# Designing a nanobody against ribosomal protein uL23

Our target is the large ribosomal subunit protein uL23 from Mycoplasmoides gallisepticum: MQITDVLIKPILTEKTYGIMMSEPRKYTFLVNAKANKNYIKQAFKAIYGVTPIAVNTKIKKPARVRTGTQNPGYSRLEKIAIITVPFGVEVAITGEKPEPKEESSSKK

Our starting nanobody, numbered sequentially along its chain rather than by an antibody scheme, is: QVQLQESGGGLVQAGGSLRLSCAVSGITVSLYPMYWYRQAPGKQRELVAIIYIRGRTEYADSAKGRFTISRDNTKNTVYLQMDNLKPEDTAVYYCNAEDLDNSYWGQGTQVTVSS

Folding the sequences together gives this model.
Amino acid sequence: MQITDVLIKPILTEKTYGIMMSEPRKYTFLVNAKANKNYIKQAFKAIYGVTPIAVNTKIKKPARVRTGTQNPGYSRLEKIAIITVPFGVEVAITGEKPEPKEESSSKK
Amino acid sequence: QVQLQESGGGLVQAGGSLRLSCAVSGITVSLYPMYWYRQAPGKQRELVAIIYIRGRTEYADSAKGRFTISRDNTKNTVYLQMDNLKPEDTAVYYCNAEDLDNSYWGQGTQVTVSS
């Protein structure tokens, strides 16, 4: 497993954006399901140059996709990591800032 | 096959400068943390500088303020600019790439700093 195979993409939701702004900051990633916490910690350091103080993982079960088709399939096993960095440390995980929350669901 | 090749070493007077190069093939330098190490005769190999995948750099205390690690992704090459060299910087300098399960090393380039 290569370093670049561990962190798949950041997960940016209202909740994960909130904990990204907390102290200490927490960053949420979709990660390779085969990656353990130690690999996730090492990969985060290799990419961003900051050693996490904690890594918390959860597993999402595969869900059936295409239930109304003749060729049903299954989603892949998904693993979510919440990565905590040291106090006072900020990591730029994306090139774009998320839009502010308050303009979202009440206007749709 | 992965290959790392250091060059740019040589003899230099104290206070002088050198730029080391590490030409890399078989892997893309921007997808790995890249390291410079050095080893003086009779001493353990020691870390000198790191460049992480997203570009943050880190230096050993002995190198900080004098050495600069950089990379050129279009040439697939890593550099170590060494300024204000001292006799204690005399060593073989090694380029290294680390993966979770694999470590790739160059054969080294000799740097000799005379007083």

Every structure and outcome here is a model's prediction, and none has been checked by experiment.

## 1. R56W

We begin in the binder's CDR2, where R56 rests against target G49 and hydrogen-bonds to its backbone. We put tryptophan in its place.

This variant is expected to be a weaker binder than the starting design. W56 leaves G49 for target K97, and the pose shifts. Binder Y32 and L100 pick up target I3 and V6, respectively, while binder L31 and P33 lose target T4 and I3. A rigid ring probably cannot reach the G49 backbone as a flexible side chain can.

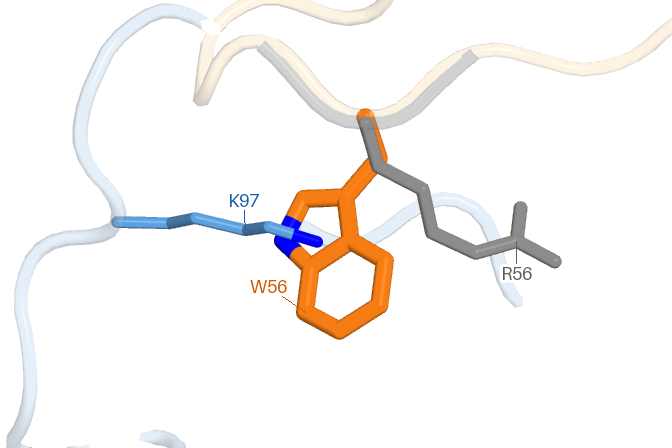
R56W beside target K97, with the old binder overlaid on the new pose, the old side chain gray, the new one orange and the target blue. Each close-up shows one of several predicted models, with close polar atoms joined by dashes; the text follows the consensus of the predictions, so the two can differ.

## 2. Y52H

Also in CDR2, Y52 lies across target K45, A46 and G49, where a helix ends. What happens with histidine here?

The mutation is predicted to be very harmful, and the binder has no reliable placement on the target. Histidine's smaller, more polar ring may cover this patch poorly.

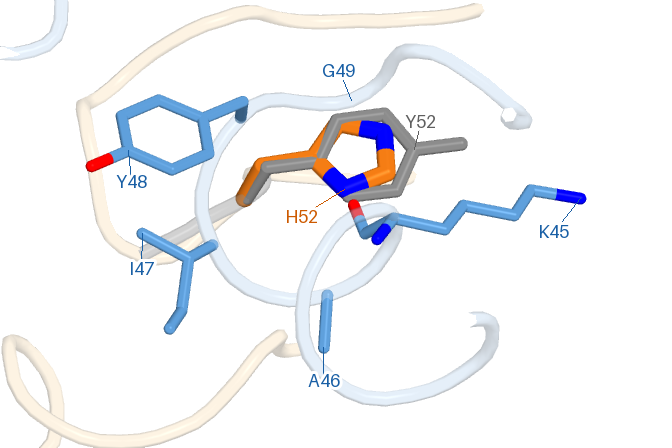
Y52H, laid onto the earlier pose, near target K45, A46 and G49.

## 3. D99F

Now to CDR3. Binder D99 touches target Q2 and hydrogen-bonds to the backbone of I3, and we change it to phenylalanine.

The change is computed to be unfavorable. F99 spreads over target Q2, I3, V6, Q42, A43 and A46, but the hydrogen bond is gone. The pose moves: binder I53 gains target I3, P33 loses it, and L100 lets go of target M1 and Q2. The extra packing apparently does not make up for what it displaces.

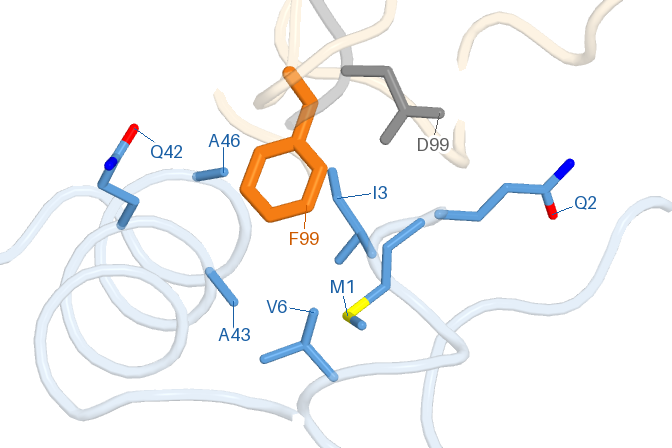
D99F among target Q2, I3, V6, Q42 and A46, with the old binder overlaid on the new pose.

## 4. I53F and D99T

Binder I53, in CDR2, sits against target A46 and I47 and makes a backbone-to-backbone hydrogen bond with A46. It becomes phenylalanine, while D99, the partner of target Q2 and I3, becomes threonine.

We expect a much weaker binder, with no dependable pose. The ring may crowd the helix, or threonine may miss the I3 backbone, but we cannot separate the two effects.

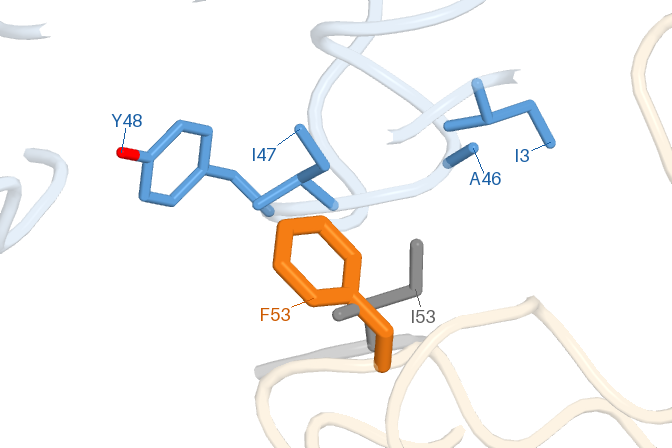
I53F, laid onto the earlier pose, near target I3, A46 and I47.

## 5. T57I

T57, in the binder's CDR2, has no lasting contact with the target. Isoleucine keeps its branched shape but removes the hydroxyl.

This mutation is predicted to be helpful, and the variant becomes the best design so far. I57 also stays off the target, and the only contact change is that binder D99 stops packing against target Q2. The contacts do not explain the gain.

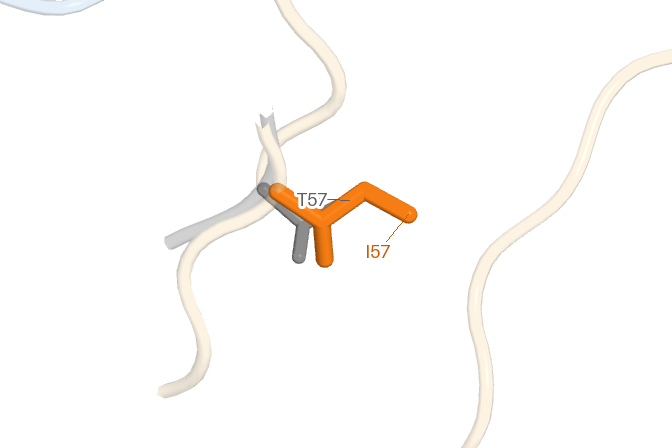
T57I, with no target residue close enough to be drawn.

## 6. P33T and R54F

With I57 in place, we put threonine at CDR1's P33, which touches target I3 and A46. We also put phenylalanine at CDR2's R54, which lies against target I47 and Y48 and hydrogen-bonds to the backbones of I47 and T94.

The pair is computed to be strongly unfavorable. T33 trades proline's packing for a hydrogen bond to the A46 backbone. F54 keeps its I47 and Y48 contacts and adds target G95, but loses the T94 bond. Binder D99 now packs against target I3 without bonding to it. Either mutation could be responsible.

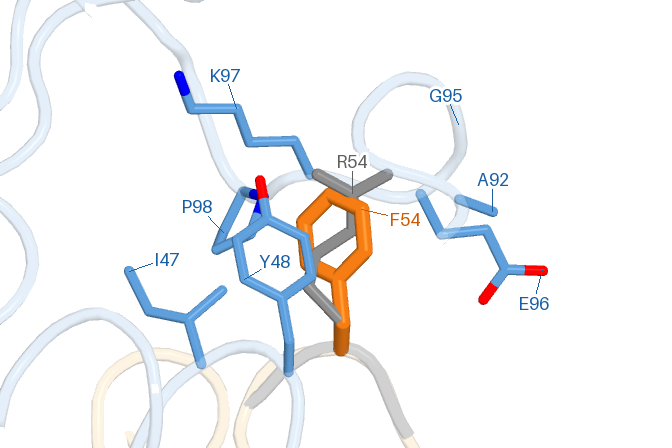
R54F near target I47, Y48 and G95, with the old binder overlaid on the new pose.

## 7. D99E and L100F

Here two CDR3 neighbors grow. D99, bonded to the backbone of target I3, becomes glutamate. L100, nestled among target M1, Q2, I3, Y39 and Q42, becomes phenylalanine.

The variant is expected to bind more weakly than the best design so far. E99 only grazes I3, and F100 gains target V6 and A43 but gives up M1 and Q2. The pose shifts, and binder P33 loses target I3. Together, the larger side chains seem to loosen the hold on the target's N-terminus.

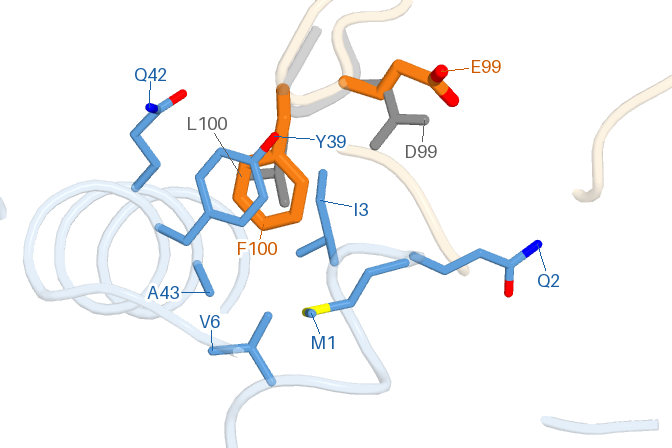
D99E and L100F near target M1, Q2, I3, V6 and Y39, with the old binder overlaid on the new pose.

## 8. L100I

Next, binder L100 alone becomes its isomer, isoleucine. Leucine, remember, bridges the target's N-terminal residues and the helix carrying Y39 and Q42.

The prediction is that this is harmful. I100 keeps only target I3 and Y39. Like phenylalanine, it misses M1 and Q2, which suggests that leucine's shape matters as well as its hydrophobicity.

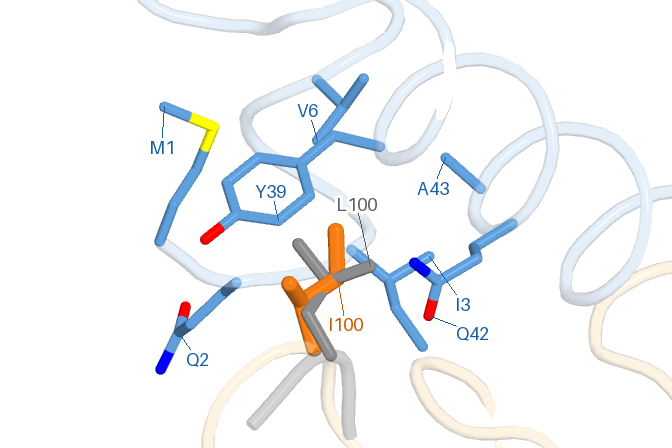
L100I among target M1, Q2, I3, Y39 and Q42.

## 9. I57T and D101L

We return binder position 57, which has no stable target contact, to threonine. We also place leucine at CDR3's D101, which hydrogen-bonds to target Y39.

This variant is expected to be a far weaker binder. T57 still sits clear of the target, L101 just brushes target M1 and Y39, and binder D99 loses its bond to the I3 backbone. Leucine's side chain cannot hydrogen-bond, which plausibly adds to the cost of undoing T57I. We keep I57 and D101.

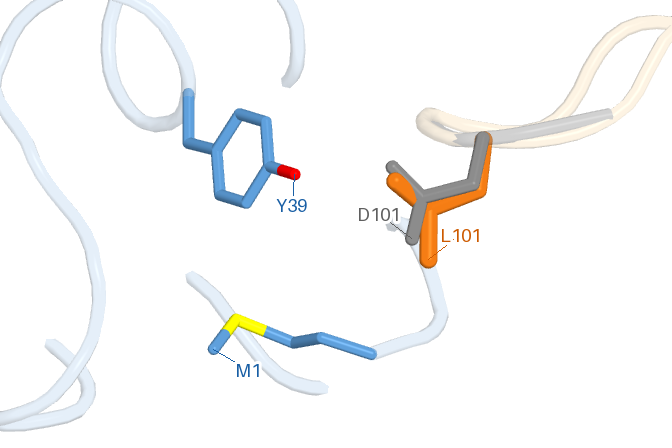
D101L beside target M1 and Y39, with the old binder overlaid on the new pose.

## 10. R56Y

Back in CDR2, R56 still touches target G49 and bonds to its backbone. This time we try tyrosine.

The computed effect is unfavorable. Y56 turns to target Y48 and P98, and binder R54 gains a hydrogen bond to the backbone of target G95. As with tryptophan, the ring finds other partners, and they apparently do not replace G49.

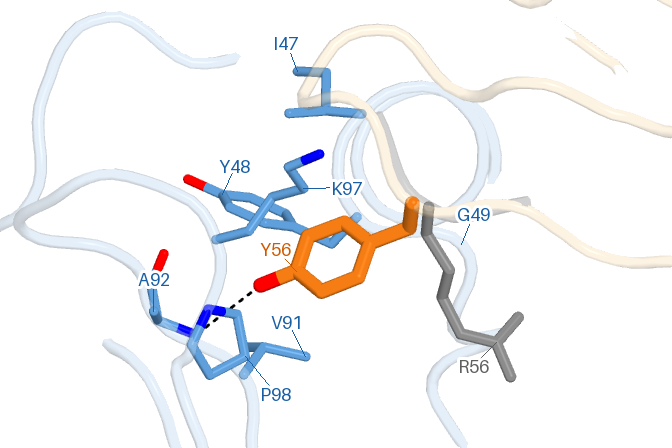
R56Y near target Y48, G49 and P98.

## 11. Y52F and D99N

Binder Y52, lying over target K45, A46 and G49, loses its hydroxyl to become phenylalanine. D99, bonded to the backbone of target I3, loses its charge to become asparagine.

Together they are predicted to be harmful. Yet F52 keeps the same partners, and N99 keeps the I3 bond while also packing against and bonding to target Q2. The pose shifts and binder L100 loses target Q42, but the contacts offer no clear explanation, and neither mutation can be singled out.

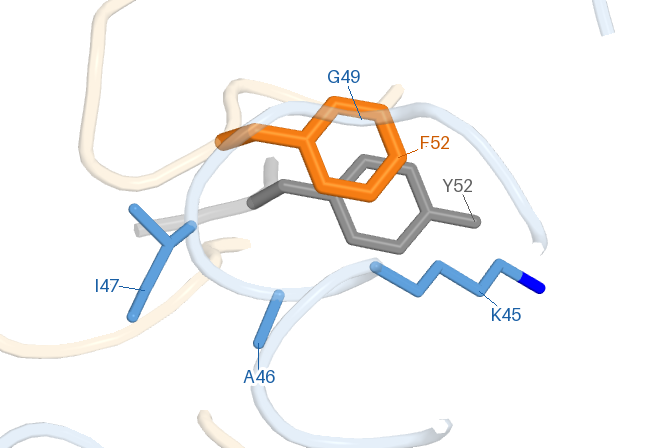
Y52F against target K45, A46 and G49.

## 12. L31N

In CDR1, binder L31 leans on target T4. We replace it with asparagine, which is similar in size but polar.

The variant is expected to be a stronger binder and is now the best design so far, carrying N31 and I57. N31 touches T4 just as leucine did, so the contacts leave the gain unexplained. Perhaps an amide is more comfortable beside a polar threonine.

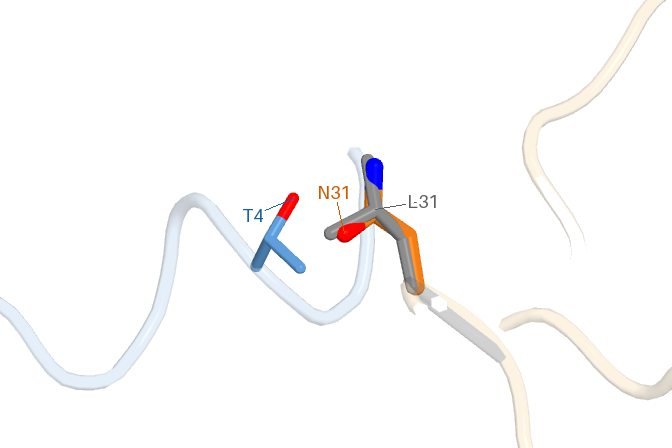
L31N beside target T4, with the old binder overlaid on the new pose.

## 13. P33V and D99L

Binder P33, resting on target I3 and A46, becomes valine. D99, with its bond to the I3 backbone, becomes leucine.

The combination is computed to be highly unfavorable, and no convincing complex emerges. Valine lacks proline's backbone constraint, and leucine lacks aspartate's hydrogen-bond acceptors. Either loss, or both, could matter.

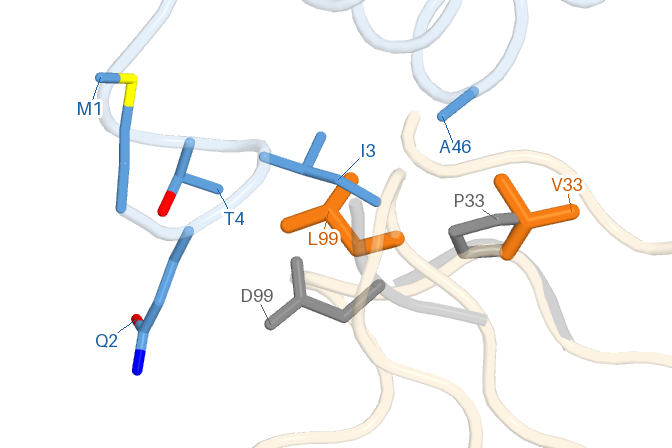
P33V and D99L, laid onto the earlier pose, near target Q2, I3 and A46.

## 14. Y32V and R56K

Y32, in the binder's CDR1, only skims target Q2, and we shrink it to valine. Binder R56, which packs against and bonds to target G49, becomes lysine.

These mutations are predicted to be helpful, so the best design so far now carries N31, V32, K56 and I57. V32 makes no persistent target contact. K56 keeps both G49 interactions, probably because it is long, flexible and positively charged, like arginine. As the pose shifts, binder D99 packs against target I3 and L100 leaves target Q42. The credit belongs to the pair.

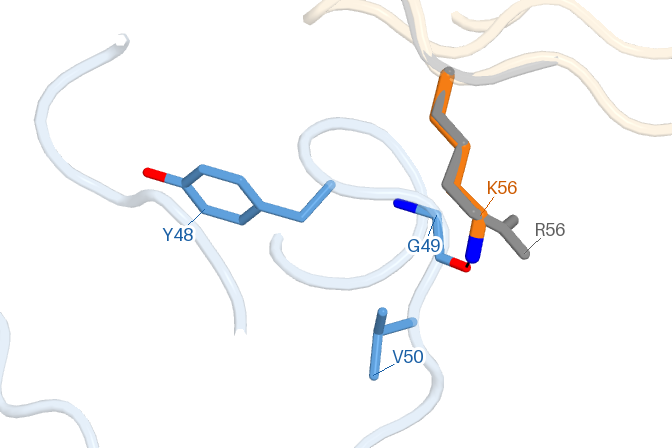
R56K beside target Y48, G49 and V50.

## 15. D99Y

Binder D99 now touches target Q2 and I3 and still bonds to the I3 backbone. We substitute tyrosine.

A much weaker binder is expected. Y99 makes only glancing contact with Q2 and I3, and the pose moves. Binder L100 regains target Q42 but loses M1 and Q2, and binder D101 stops packing against target Y39. As with phenylalanine, a ring here seems to remove a polar anchor and dislodge its neighbor.

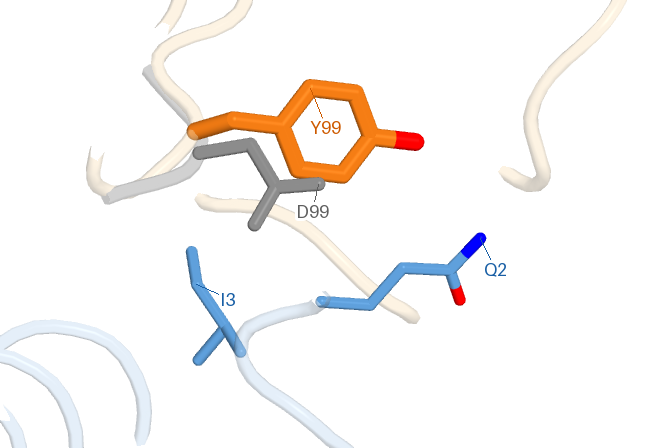
D99Y beside target Q2 and I3.

## 16. Y52Q

We revisit binder Y52, still covering target K45, A46 and G49, with glutamine.

The effect is predicted to be severely harmful, leaving no trustworthy pose. Histidine did the same, whereas phenylalanine, in its paired variant, preserved the packing. This patch probably needs a broad, largely nonpolar ring.

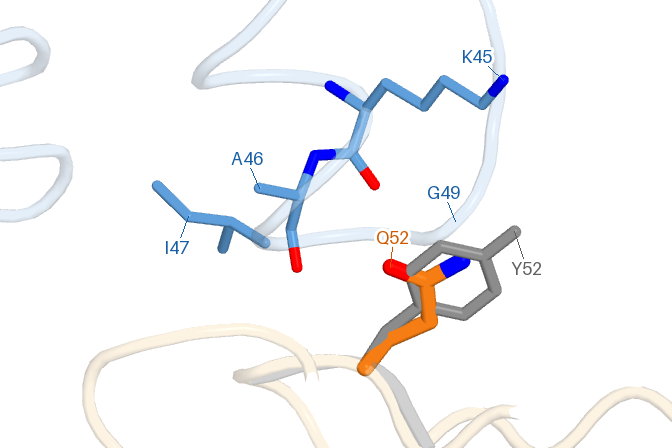
Y52Q, laid onto the earlier pose, near target K45, A46 and G49.

## 17. P33N

In the best design so far, binder P33 rests on target A46. We change it alone to asparagine.

This is computed to be very unfavorable, and the binder's position becomes uncertain. The threonine and valine variants also fared far worse, though each carried another mutation. Proline likely provides both a compact surface against A46 and a constraint on the shape of CDR1.

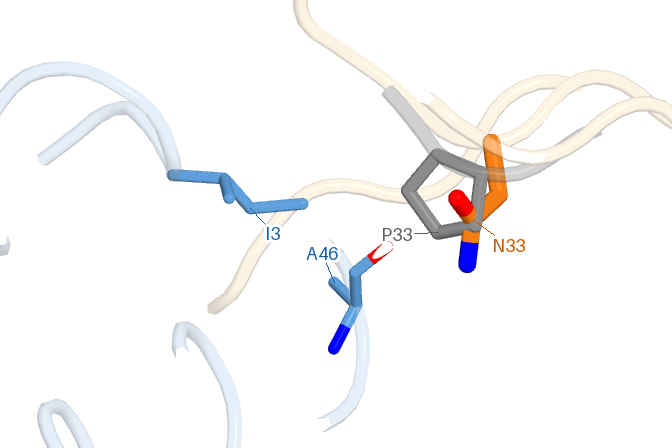
P33N, laid onto the earlier pose, near target I3 and A46.

## What this target wants from a binder

The best design overall is variant 14, which carries L31N, Y32V, R56K and T57I. It is expected to be a much stronger binder than the starting nanobody, and its interface is predicted with confidence.

Its sequence is: QVQLQESGGGLVQAGGSLRLSCAVSGITVSNVPMYWYRQAPGKQRELVAIIYIRGKIEYADSAKGRFTISRDNTKNTVYLQMDNLKPEDTAVYYCNAEDLDNSYWGQGTQVTVSS

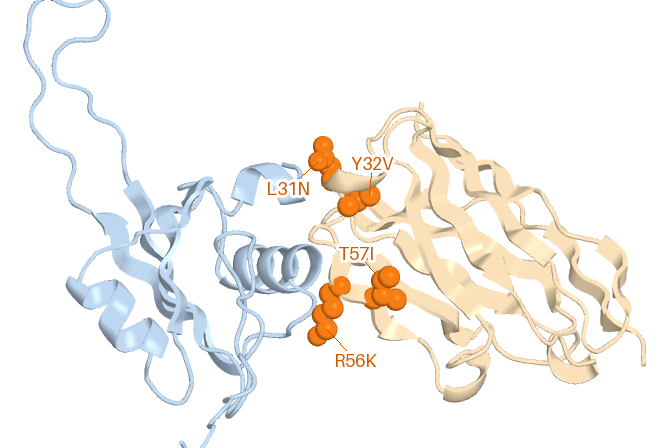
The final complex, with the target pale blue, the binder pale orange and the side chains that differ from the start as orange spheres.

The predictions favor a grip on two neighboring parts of the target. At the helix end, from target K45 to G49, they favor tyrosine at binder position 52 and proline at 33. Binder I53 and R54 add packing and backbone hydrogen bonds to target A46 and I47, though neither was changed alone. Position 56 suits a flexible, positive side chain, lysine or arginine, that reaches the G49 backbone.

At the target's N-terminus and Y39, the predictions favor aspartate at binder position 99, bonded to the I3 backbone, and leucine at 100, spanning M1, Q2, I3, V6 and Y39. D101 bonds to Y39, although its role was never isolated. Around the edges, they favor N31, I57, and V32 together with K56, for reasons the contacts do not settle.

They argue against aromatic rings at binder positions 56 and 99, smaller polar residues at 52, isoleucine at 100, and replacing P33. On this target, added packing does not appear to pay when it costs a hydrogen bond to the backbone.